Editing a nanobody against a DUF4258 domain-containing protein

The target, a DUF4258 domain-containing protein from Candidatus Daviesbacteria: MKIVFTDHLLTRLKQRKISRNIVKEIFNQSLENYWDNLRNRHIVIGEVLYQGKYRKVMVAYDIIEKRIEAVTIHPITETEIKHRLQSGRWNYEKSKRKES

The starting binder, a nanobody: QVQLVESGGGLVQPGRSLRLSCAASGYTYSFFLMAWYRQAPGKQRELVASIINNGYTYYADSVKGRFTISRDNGKNTVYLQMNSLKPEDTAVYYCNVNFLDYWGQGTQVTVSS

Backbone model:
């Protein structure tokens, strides 16, 4: 399975001055994972260097057959995450398979 | 630097089962993606199965219903349960993690009478 970057993500990376390596680092960390009920997309969060400070940054992505399409990226605060969960926009994403 | 160690291969008769393991070390976080590939003599390496840390899986059509990929996030270990093995499953099996160009040495699986 490969990660590919959409044109929208590439535009957001330029606008927010985020290197492509940061996207890979966020996926590698996978600190928090959510489902976005509004956009019908997966959310992965990492803690990465952004504008001189470590902070949470989210990537929205789709799973299409044998690839991951990373769609957009932006920083996010704990308050924003809490709001998304409380409003029901985001749900915790669970593993389908239990490992004993 | 990430190190990958595959194990669990062997010589088995058709219809039997094997369970492959791959231990990944040298990385602090759980890997987002873990996958199994295989390469038969004279063929290109092909993706067999993959699993991401939220549990979503992919299987090649040739192994659907026979193989099951799983992972232990606490140990950075990925498994491949191979049931109903066929001679065409004969290959060296490799694990891979994330989207980096990391390969283990592989483990040989031979399915023969």
């Amino acid at each position: 399975m490969k990660i590919v970057f959409t044109d929208h993500l590439l535009t957001r990376l330029k606008q927010r001055k985020i290197s492509r390596n940061i996207v890979k680092e966020i996926f590698n960390q996978s600190l928090e994972n959510y489902w976005d009920n509004l956009r019908n997309r997966h959310i992965v969060i990492g803690e990465v260097l952004y504008q001189g400070k470590y902070r949470k940054v989210m990537v929205a992505y789709d799973i299409i057959e044998k690839r991951i399409e990373a769609v957009t990226i932006h920083p996010i605060t704990e308050t924003e995450i809490k709001h998304r969960l409380q409003s029901g926009r985001w749900n915790y994403e669970k593993s389908k398979r239990k490992e004993s | 630097q990430v190190q990958l160690v595959e194990s669990g291969g062997g010589l088995v008769q058709p219809g039997r089962s094997l369970r492959l393991s791959c231990a990944a070390s040298g990385y602090t976080y759980s890997f987002f993606l873990m996958a199994w590939y295989r390469q038969a003599p004279g063929k290109q390496r092909e993706l067999v199965a993959s699993i991401i840390n939220n549990g979503y899986t992919y299987y090649a059509d040739s192994v659907k219903g026979r193989f099951t990929i799983s992972r232990d996030n606490g140990k950075n270990t990925v498994y491949l349960q191979m049931n109903s093995l066929k001679p065409e499953d004969t290959a060296v099996y490799y694990c891979n993690v994330n989207f980096l160009d990391y390969w283990g040495q592989g483990t040989q699986v031979t399915v023969s009478s």

The site of interest spans the target's helical K24, F27, N28, Q29, K96 and R97, strand residues such as I3, Y61, I63 and I68, and loop residues such as M1, S30, E65, K66, E93 and S95. Numbering runs sequentially along each chain, with no antibody scheme. All structures and binding effects here come from computation, and none from experiment. Every edit is to the binder, and each variant is built on the best design so far and compared with it.

Problem: L33N+N53E+N54H, in CDR1 and CDR2: good idea or bad idea for binding?

Solution: Bad idea; predicted binding drops. The edits make a greasy side chain polar, add a negative charge and bring in a ring. Neither the start nor the variant has a reliable placement on the target, so contacts cannot say why. The starting design stays.

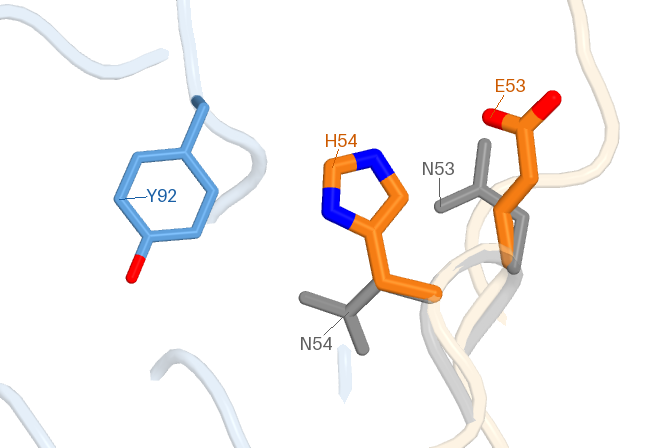
N54H and N53E near the target's Y92, with the old binder laid onto the new pose; old side chains are gray, new ones orange and target residues blue. Throughout, dashed lines are the polar contacts of just the one model drawn; some don't hold up in repeat predictions, and the text doesn't count them.

Problem: Does I52G, in CDR2, disrupt the binder's association with the target?

Solution: Yes, predicted association is disrupted. Glycine removes a branched hydrophobic side chain and loosens the backbone. Either might matter, but with the docking still uncertain, no lost contact can be named. The edit is dropped.

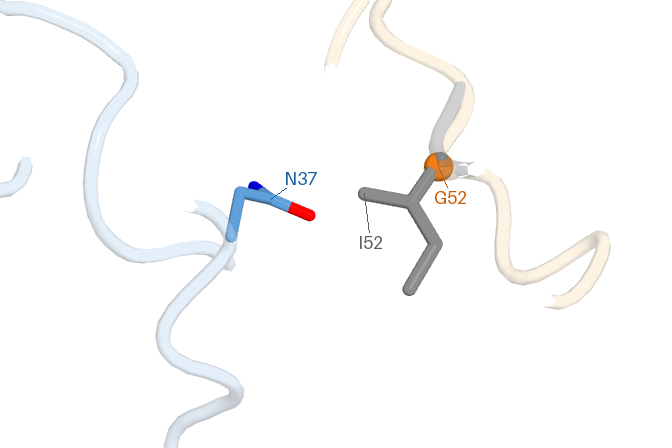
I52G near the target's N37, with the old binder laid onto the new pose.

Problem: Is N53G+Y56D+F99L harmful or helpful to the complex?

Solution: Harmful, by prediction. CDR2 loses an amide and trades a ring for an acid, while CDR3 trades a ring for leucine. Less aromatic surface could mean poorer packing, though there is no dependable model of the complex to check. We keep the start.

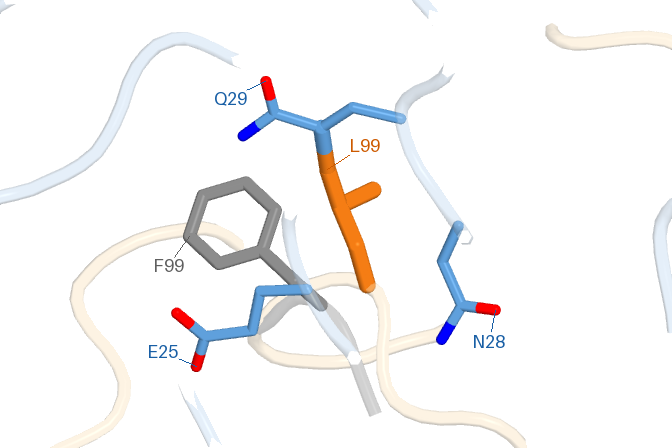
F99L near the target's E25, N28 and Q29, with the old binder laid onto the new pose.

Problem: What's the binding verdict on N53D?

Solution: Unfavorable: weaker predicted binding. Aspartate keeps the shape of this CDR2 asparagine but adds a charge and gives up a hydrogen-bond donor. The binder still finds no settled position, so the cause is open and the edit is left behind.

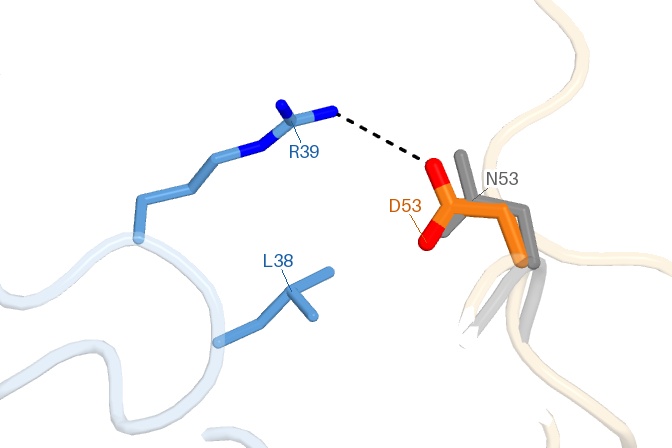
N53D near the target's L38 and R39, with the old binder laid onto the new pose.

Problem: Y56N, in CDR2: good idea or bad idea?

Solution: Bad idea; computed affinity falls. A small amide offers less surface and reach than tyrosine, but neither design docks convincingly enough to show whether that is the reason. The binder keeps Y56.

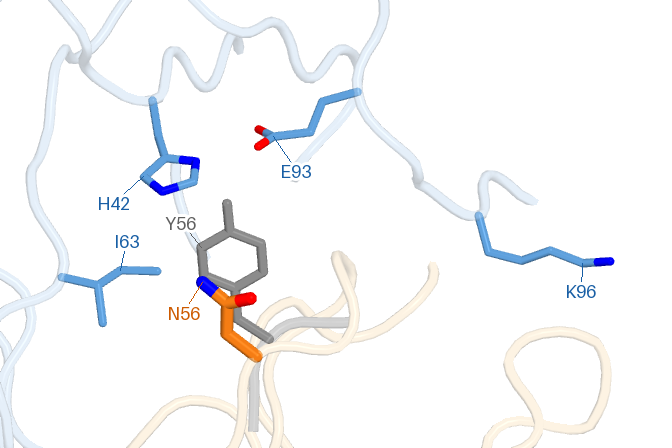
Y56N with the target's H42, I63, E93 and K96.

Problem: Does Y27W+F32I+N98T disrupt association?

Solution: Yes, the modelled association suffers. CDR1 has one ring enlarged and another replaced by a branched chain, and CDR3 swaps an amide for a hydroxyl. With no trustworthy contacts, we cannot divide the blame. The start remains the best design so far.

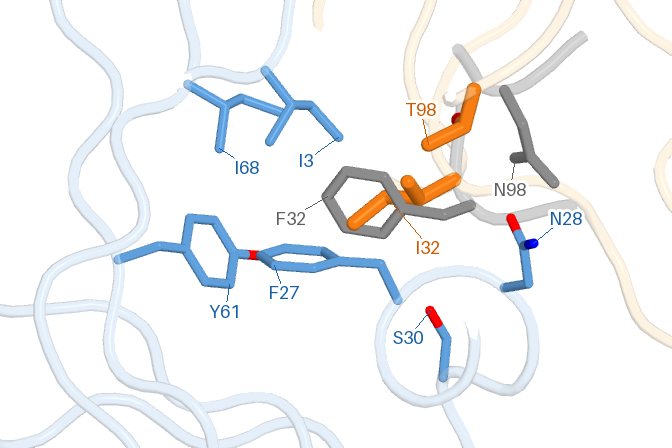
F32I and N98T with the target's I3, F27, N28, S30, Y61 and I68.

Problem: Is F32L+L33Y+F99L harmful or helpful?

Solution: Harmful, in the prediction. Two phenylalanines become leucines, and a ring appears at position 33 of CDR1. The placement is again too uncertain to explain the result, and none of the edits is kept.

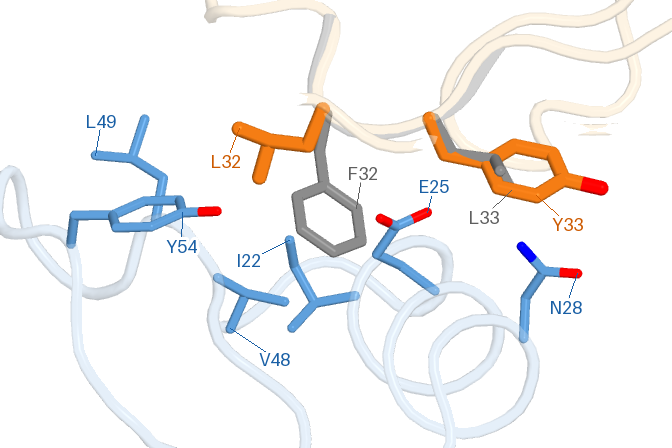
F32L and L33Y near the target's I22, E25, N28, V48, L49 and Y54, with the old binder laid onto the new pose.

Problem: What's the binding verdict on S30I, in CDR1?

Solution: Favorable: much stronger predicted binding. The binder now takes up a well-defined position. Its F32 lies against the target's I3, F27, S30, Y61 and I68, its L33 against M1 and I3, and its I52 against I63.

The new isoleucine itself only grazes the target's N28, Q29 and S30, so its contacts hardly explain the gain. Perhaps its branched side chain favors a CDR1 shape that presents the neighbors well. S30I is carried forward.

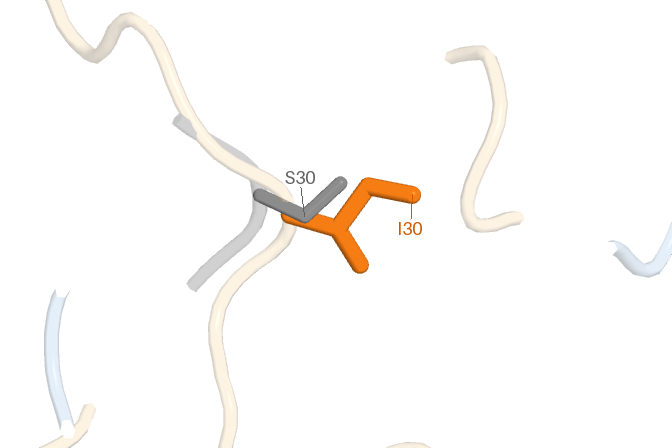
S30I, with no target residue close enough to be drawn.

Problem: F32M+L33F+I52P: good idea or bad idea?

Solution: Bad idea; predicted binding drops sharply. All three binder positions were packing on the target's largely hydrophobic patch, including M1, I3, F27 and I63, and the variant has no reliable placement. The replacements are nonpolar too, which suggests that shape matters, and proline may also distort CDR2. We stay with S30I alone.

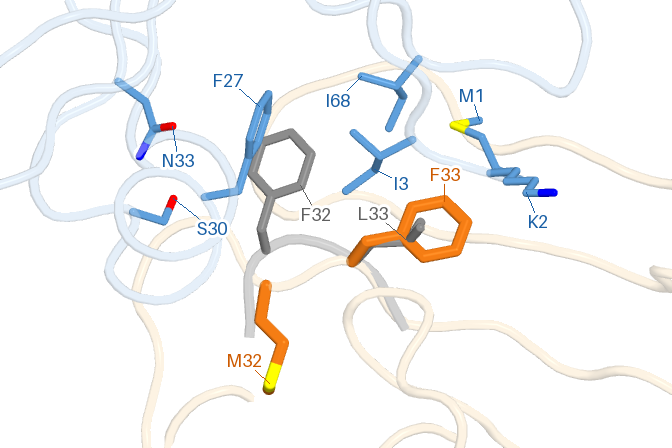
F32M and L33F with the target's M1, I3, F27, S30 and I68, the variant laid onto the earlier design's pose.

Problem: Does F31P+L33M+N54H disrupt association?

Solution: No, predicted association is promoted. Binder position 31 has no lasting contact before or after. M33 keeps leucine's contact with the target's M1 but loses I3. Where N54 hydrogen-bonded to the target's E93, H54 still packs on E93 and bonds to Y61, a double role that suits a polar ring.

Elsewhere, the binder's Y37 and Y56 gain hydrogen bonds to the target backbone at M1 and E65. Its S50 loses a bond to the M1 backbone, its Y27 leaves N28, and its F32 leaves I3. The gain may come from this reseating, and no single edit can claim it. All three are kept.

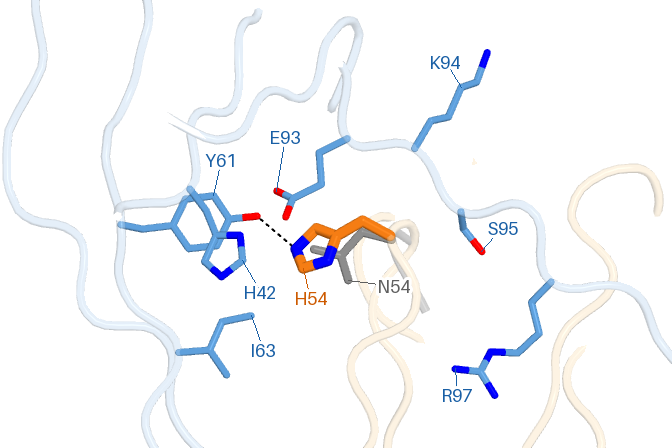
N54H among the target's H42, Y61, I63, E93 and S95.

Problem: Is F32Y+Y56H+Y58P harmful or helpful?

Solution: Very harmful, by prediction. Beforehand, the binder's F32 sits against the target's F27, S30, Y61 and I68, its Y56 packs on I63 and bonds to the E65 backbone, and its Y58 rests on E65 and K66. Afterward, the docking is uncertain. A hydroxyl in a mostly nonpolar spot, a shorter ring or a proline could each be responsible. The variant is set aside.

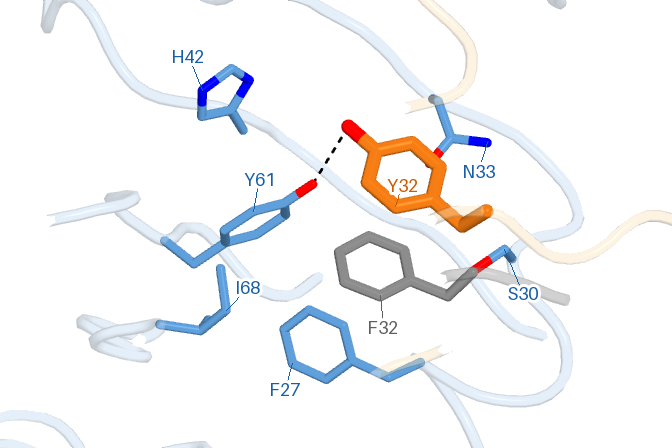
F32Y with the target's F27, S30, N33, H42, Y61 and I68.

Problem: What's the binding verdict on Y29L+N53Y+G55Y?

Solution: Unfavorable: far weaker predicted binding. At binder position 29, leucine keeps the target's L31 but loses Q29. The binder's N53 bonded to the target's S30 and, through its backbone, to S95; Y53 instead bonds to N33 and Y61 and packs on N33, E93 and S95. Y55 presses on S95, which glycine only brushed.

The whole binder shifts. Its I52, Y56 and N98 gain contacts, but its F32 leaves the target's S30 and its H54 loses Y61 and E93. The two new rings plausibly crowd CDR2 out of a better fit. Nothing is kept.

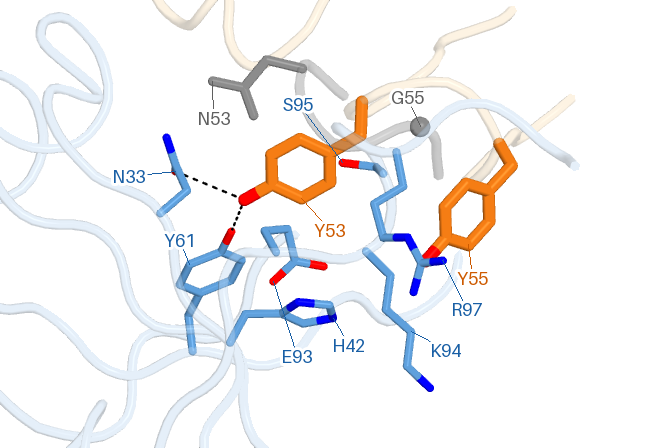
N53Y and G55Y with the target's N33, H42, Y61, E93 and S95.

Problem: F32M on its own: good idea or bad idea?

Solution: Bad idea; expected affinity falls steeply. Methionine touches the same target residues, F27, S30, Y61 and I68, and the binder's F99 even gains F27 and I68, so the contacts do not explain the loss. A reasonable inference is that phenylalanine's flat, rigid, nonpolar ring fits between the target's aromatics better than a flexible chain. F32 stays.

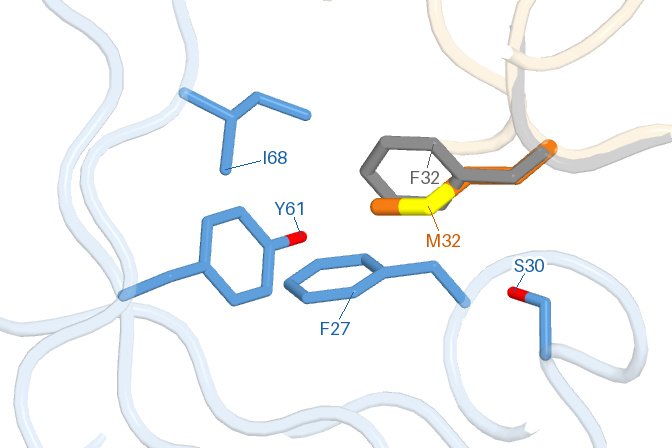
F32M with the target's F27, S30, Y61 and I68.

Problem: Does I30Y+G55D+Y58P disrupt association?

Solution: Yes, severely, in the model. The binder's I30 and G55 had only glancing contacts, while its Y58 lay on the target's E65 and K66. The variant no longer docks with any certainty. Losing that ring may be costly, but so may added bulk in CDR1 or an acid in place of a flexible glycine. The edits are discarded.

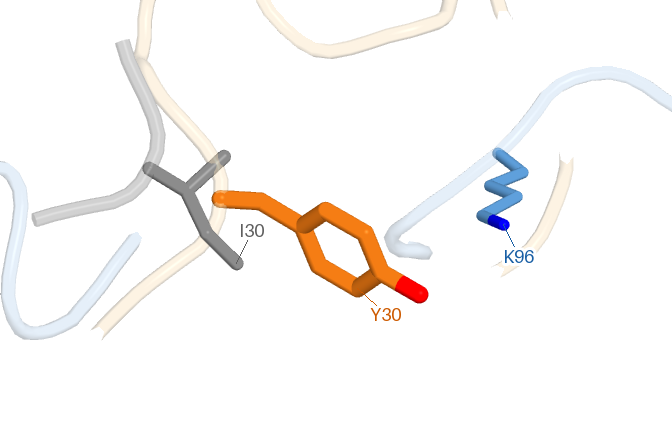
I30Y near the target's K96.

Problem: Is F32E+Y56F+Y58R harmful or helpful?

Solution: Strongly harmful, as computed, and no dependable placement remains. Glutamate brings a charge to the ring's place by the target's F27, Y61 and I68. F56 lacks the hydroxyl that bonded to the target's E65 backbone, and R58 puts a positive charge where tyrosine met both E65 and K66. Each is a plausible cost, and the best design so far stands.

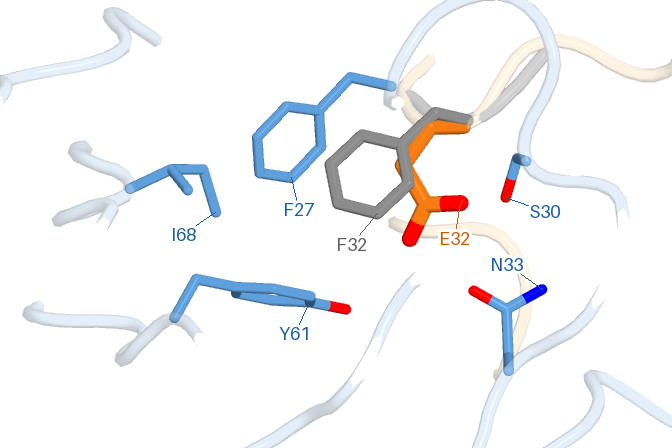
F32E with the target's F27, S30, N33, Y61 and I68, the variant laid onto the earlier design's pose.

Problem: What's the binding verdict on Y29K+I30L+Y58L?

Solution: Unfavorable: much weaker predicted binding. The binder's K29 loses tyrosine's packing on the target's Q29 and L31, and its L30 loses isoleucine's light touch nearby. Its L58 keeps K66 but trades E65 for M1. The binder's F99 gains the target's K24, yet its I52 leaves M1, and its Y37 and Y56 lose their bonds to the target backbone. The edits appear to loosen both flanks of the interface, and are dropped.

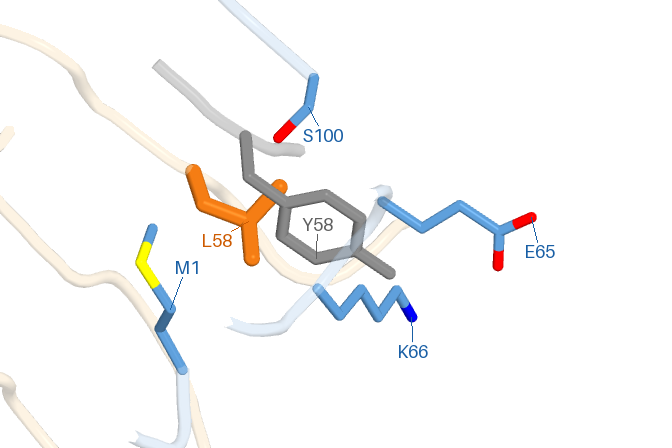
Y58L with the target's M1, E65, K66 and S100.

Problem: Y56F+Y58N+F99Y: good idea or bad idea?

Solution: Bad idea; predicted binding plunges, and the docking becomes unreliable. Binder position 56 loses the hydroxyl that reached the target's E65 backbone, and 58 loses the ring that covered E65 and K66. Position 99 gains a hydroxyl where phenylalanine packed on the target's M1, K2 and I3. These effects cannot be separated, and none of the edits goes forward.

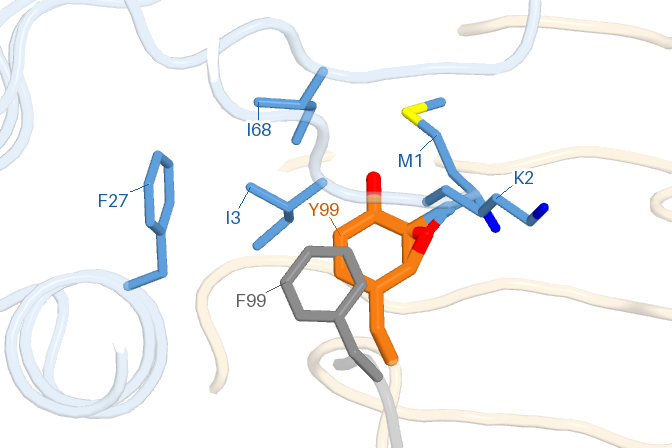
F99Y with the target's M1, K2, I3, F27 and I68.

Problem: Does I52L+N98G+L100G disrupt association?

Solution: No, predicted association improves. The binder's I52 packed only on the target's M1, whereas L52, branching farther from the backbone, reaches I63 as well. In CDR3, G98 gives up a hydrogen bond to the target's N28 and just skims K24 and N28. Position 100 has no persistent contact either way.

The binder's Y56 also picks up the target's M1, and its D101 forms a salt bridge with K24. The glycines may let CDR3 bend toward that lysine, although the credit belongs to the set. All three are kept.

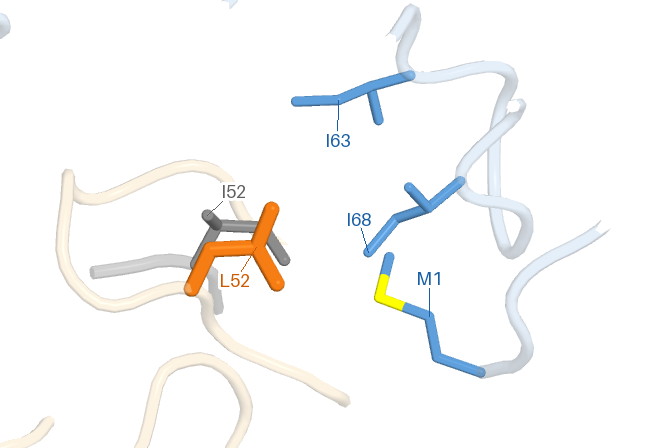
I52L with the target's M1, I63 and I68.

The best design overall carries S30I+F31P+L33M+I52L+N54H+N98G+L100G. It has a confidently modelled interface and is predicted to bind far better than the start.

Its sequence: QVQLVESGGGLVQPGRSLRLSCAASGYTYIPFMMAWYRQAPGKQRELVASILNHGYTYYADSVKGRFTISRDNGKNTVYLQMNSLKPEDTAVYYCNVGFGDYWGQGTQVTVSS

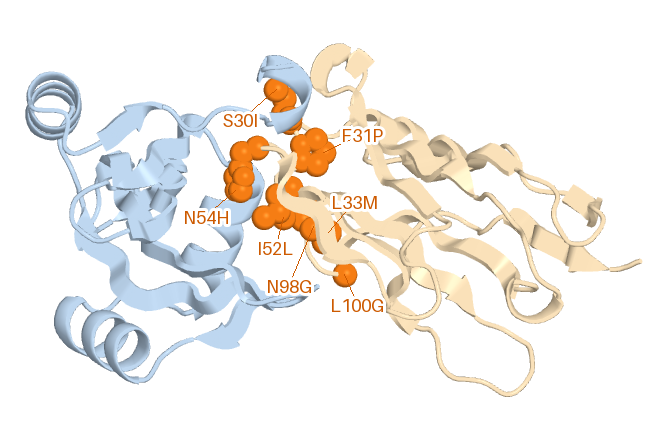
The whole final complex, with the target pale blue, the binder pale orange and the side chains that differ from the start as orange spheres.

What does this target want from a binder? The predictions favor well-shaped nonpolar side chains over its hydrophobic patch. Phenylalanine at binder position 32, against the target's F27, Y61 and I68, has the clearest support, since even methionine does far worse. The binder's F99 covers I3 and I68, while its M33, L47, S50, L52 and Y56 gather around the target's M1. Isoleucine at binder position 30 is strongly favored despite minimal contact.

Around that core, the models favor side chains that pack or reach a polar partner. The binder's Y29 rests on the target's Q29 and L31, its Y58 on E65 and K66, and its R71 on R97. Hydrogen bonds run from its Y37 and Y56 to the target backbone at M1 and E65, from its N53 to S30 and from its H54 to Y61. Its acidic D101 meets the target's K24.

The predictions argue against replacing the binder's F32, removing its tyrosines at 29, 56 or 58, or adding bulky rings at 53 and 55. Most of those edits come only in combinations, so the individual warnings are tentative. They also show that new contacts need not make a better design when existing ones are displaced.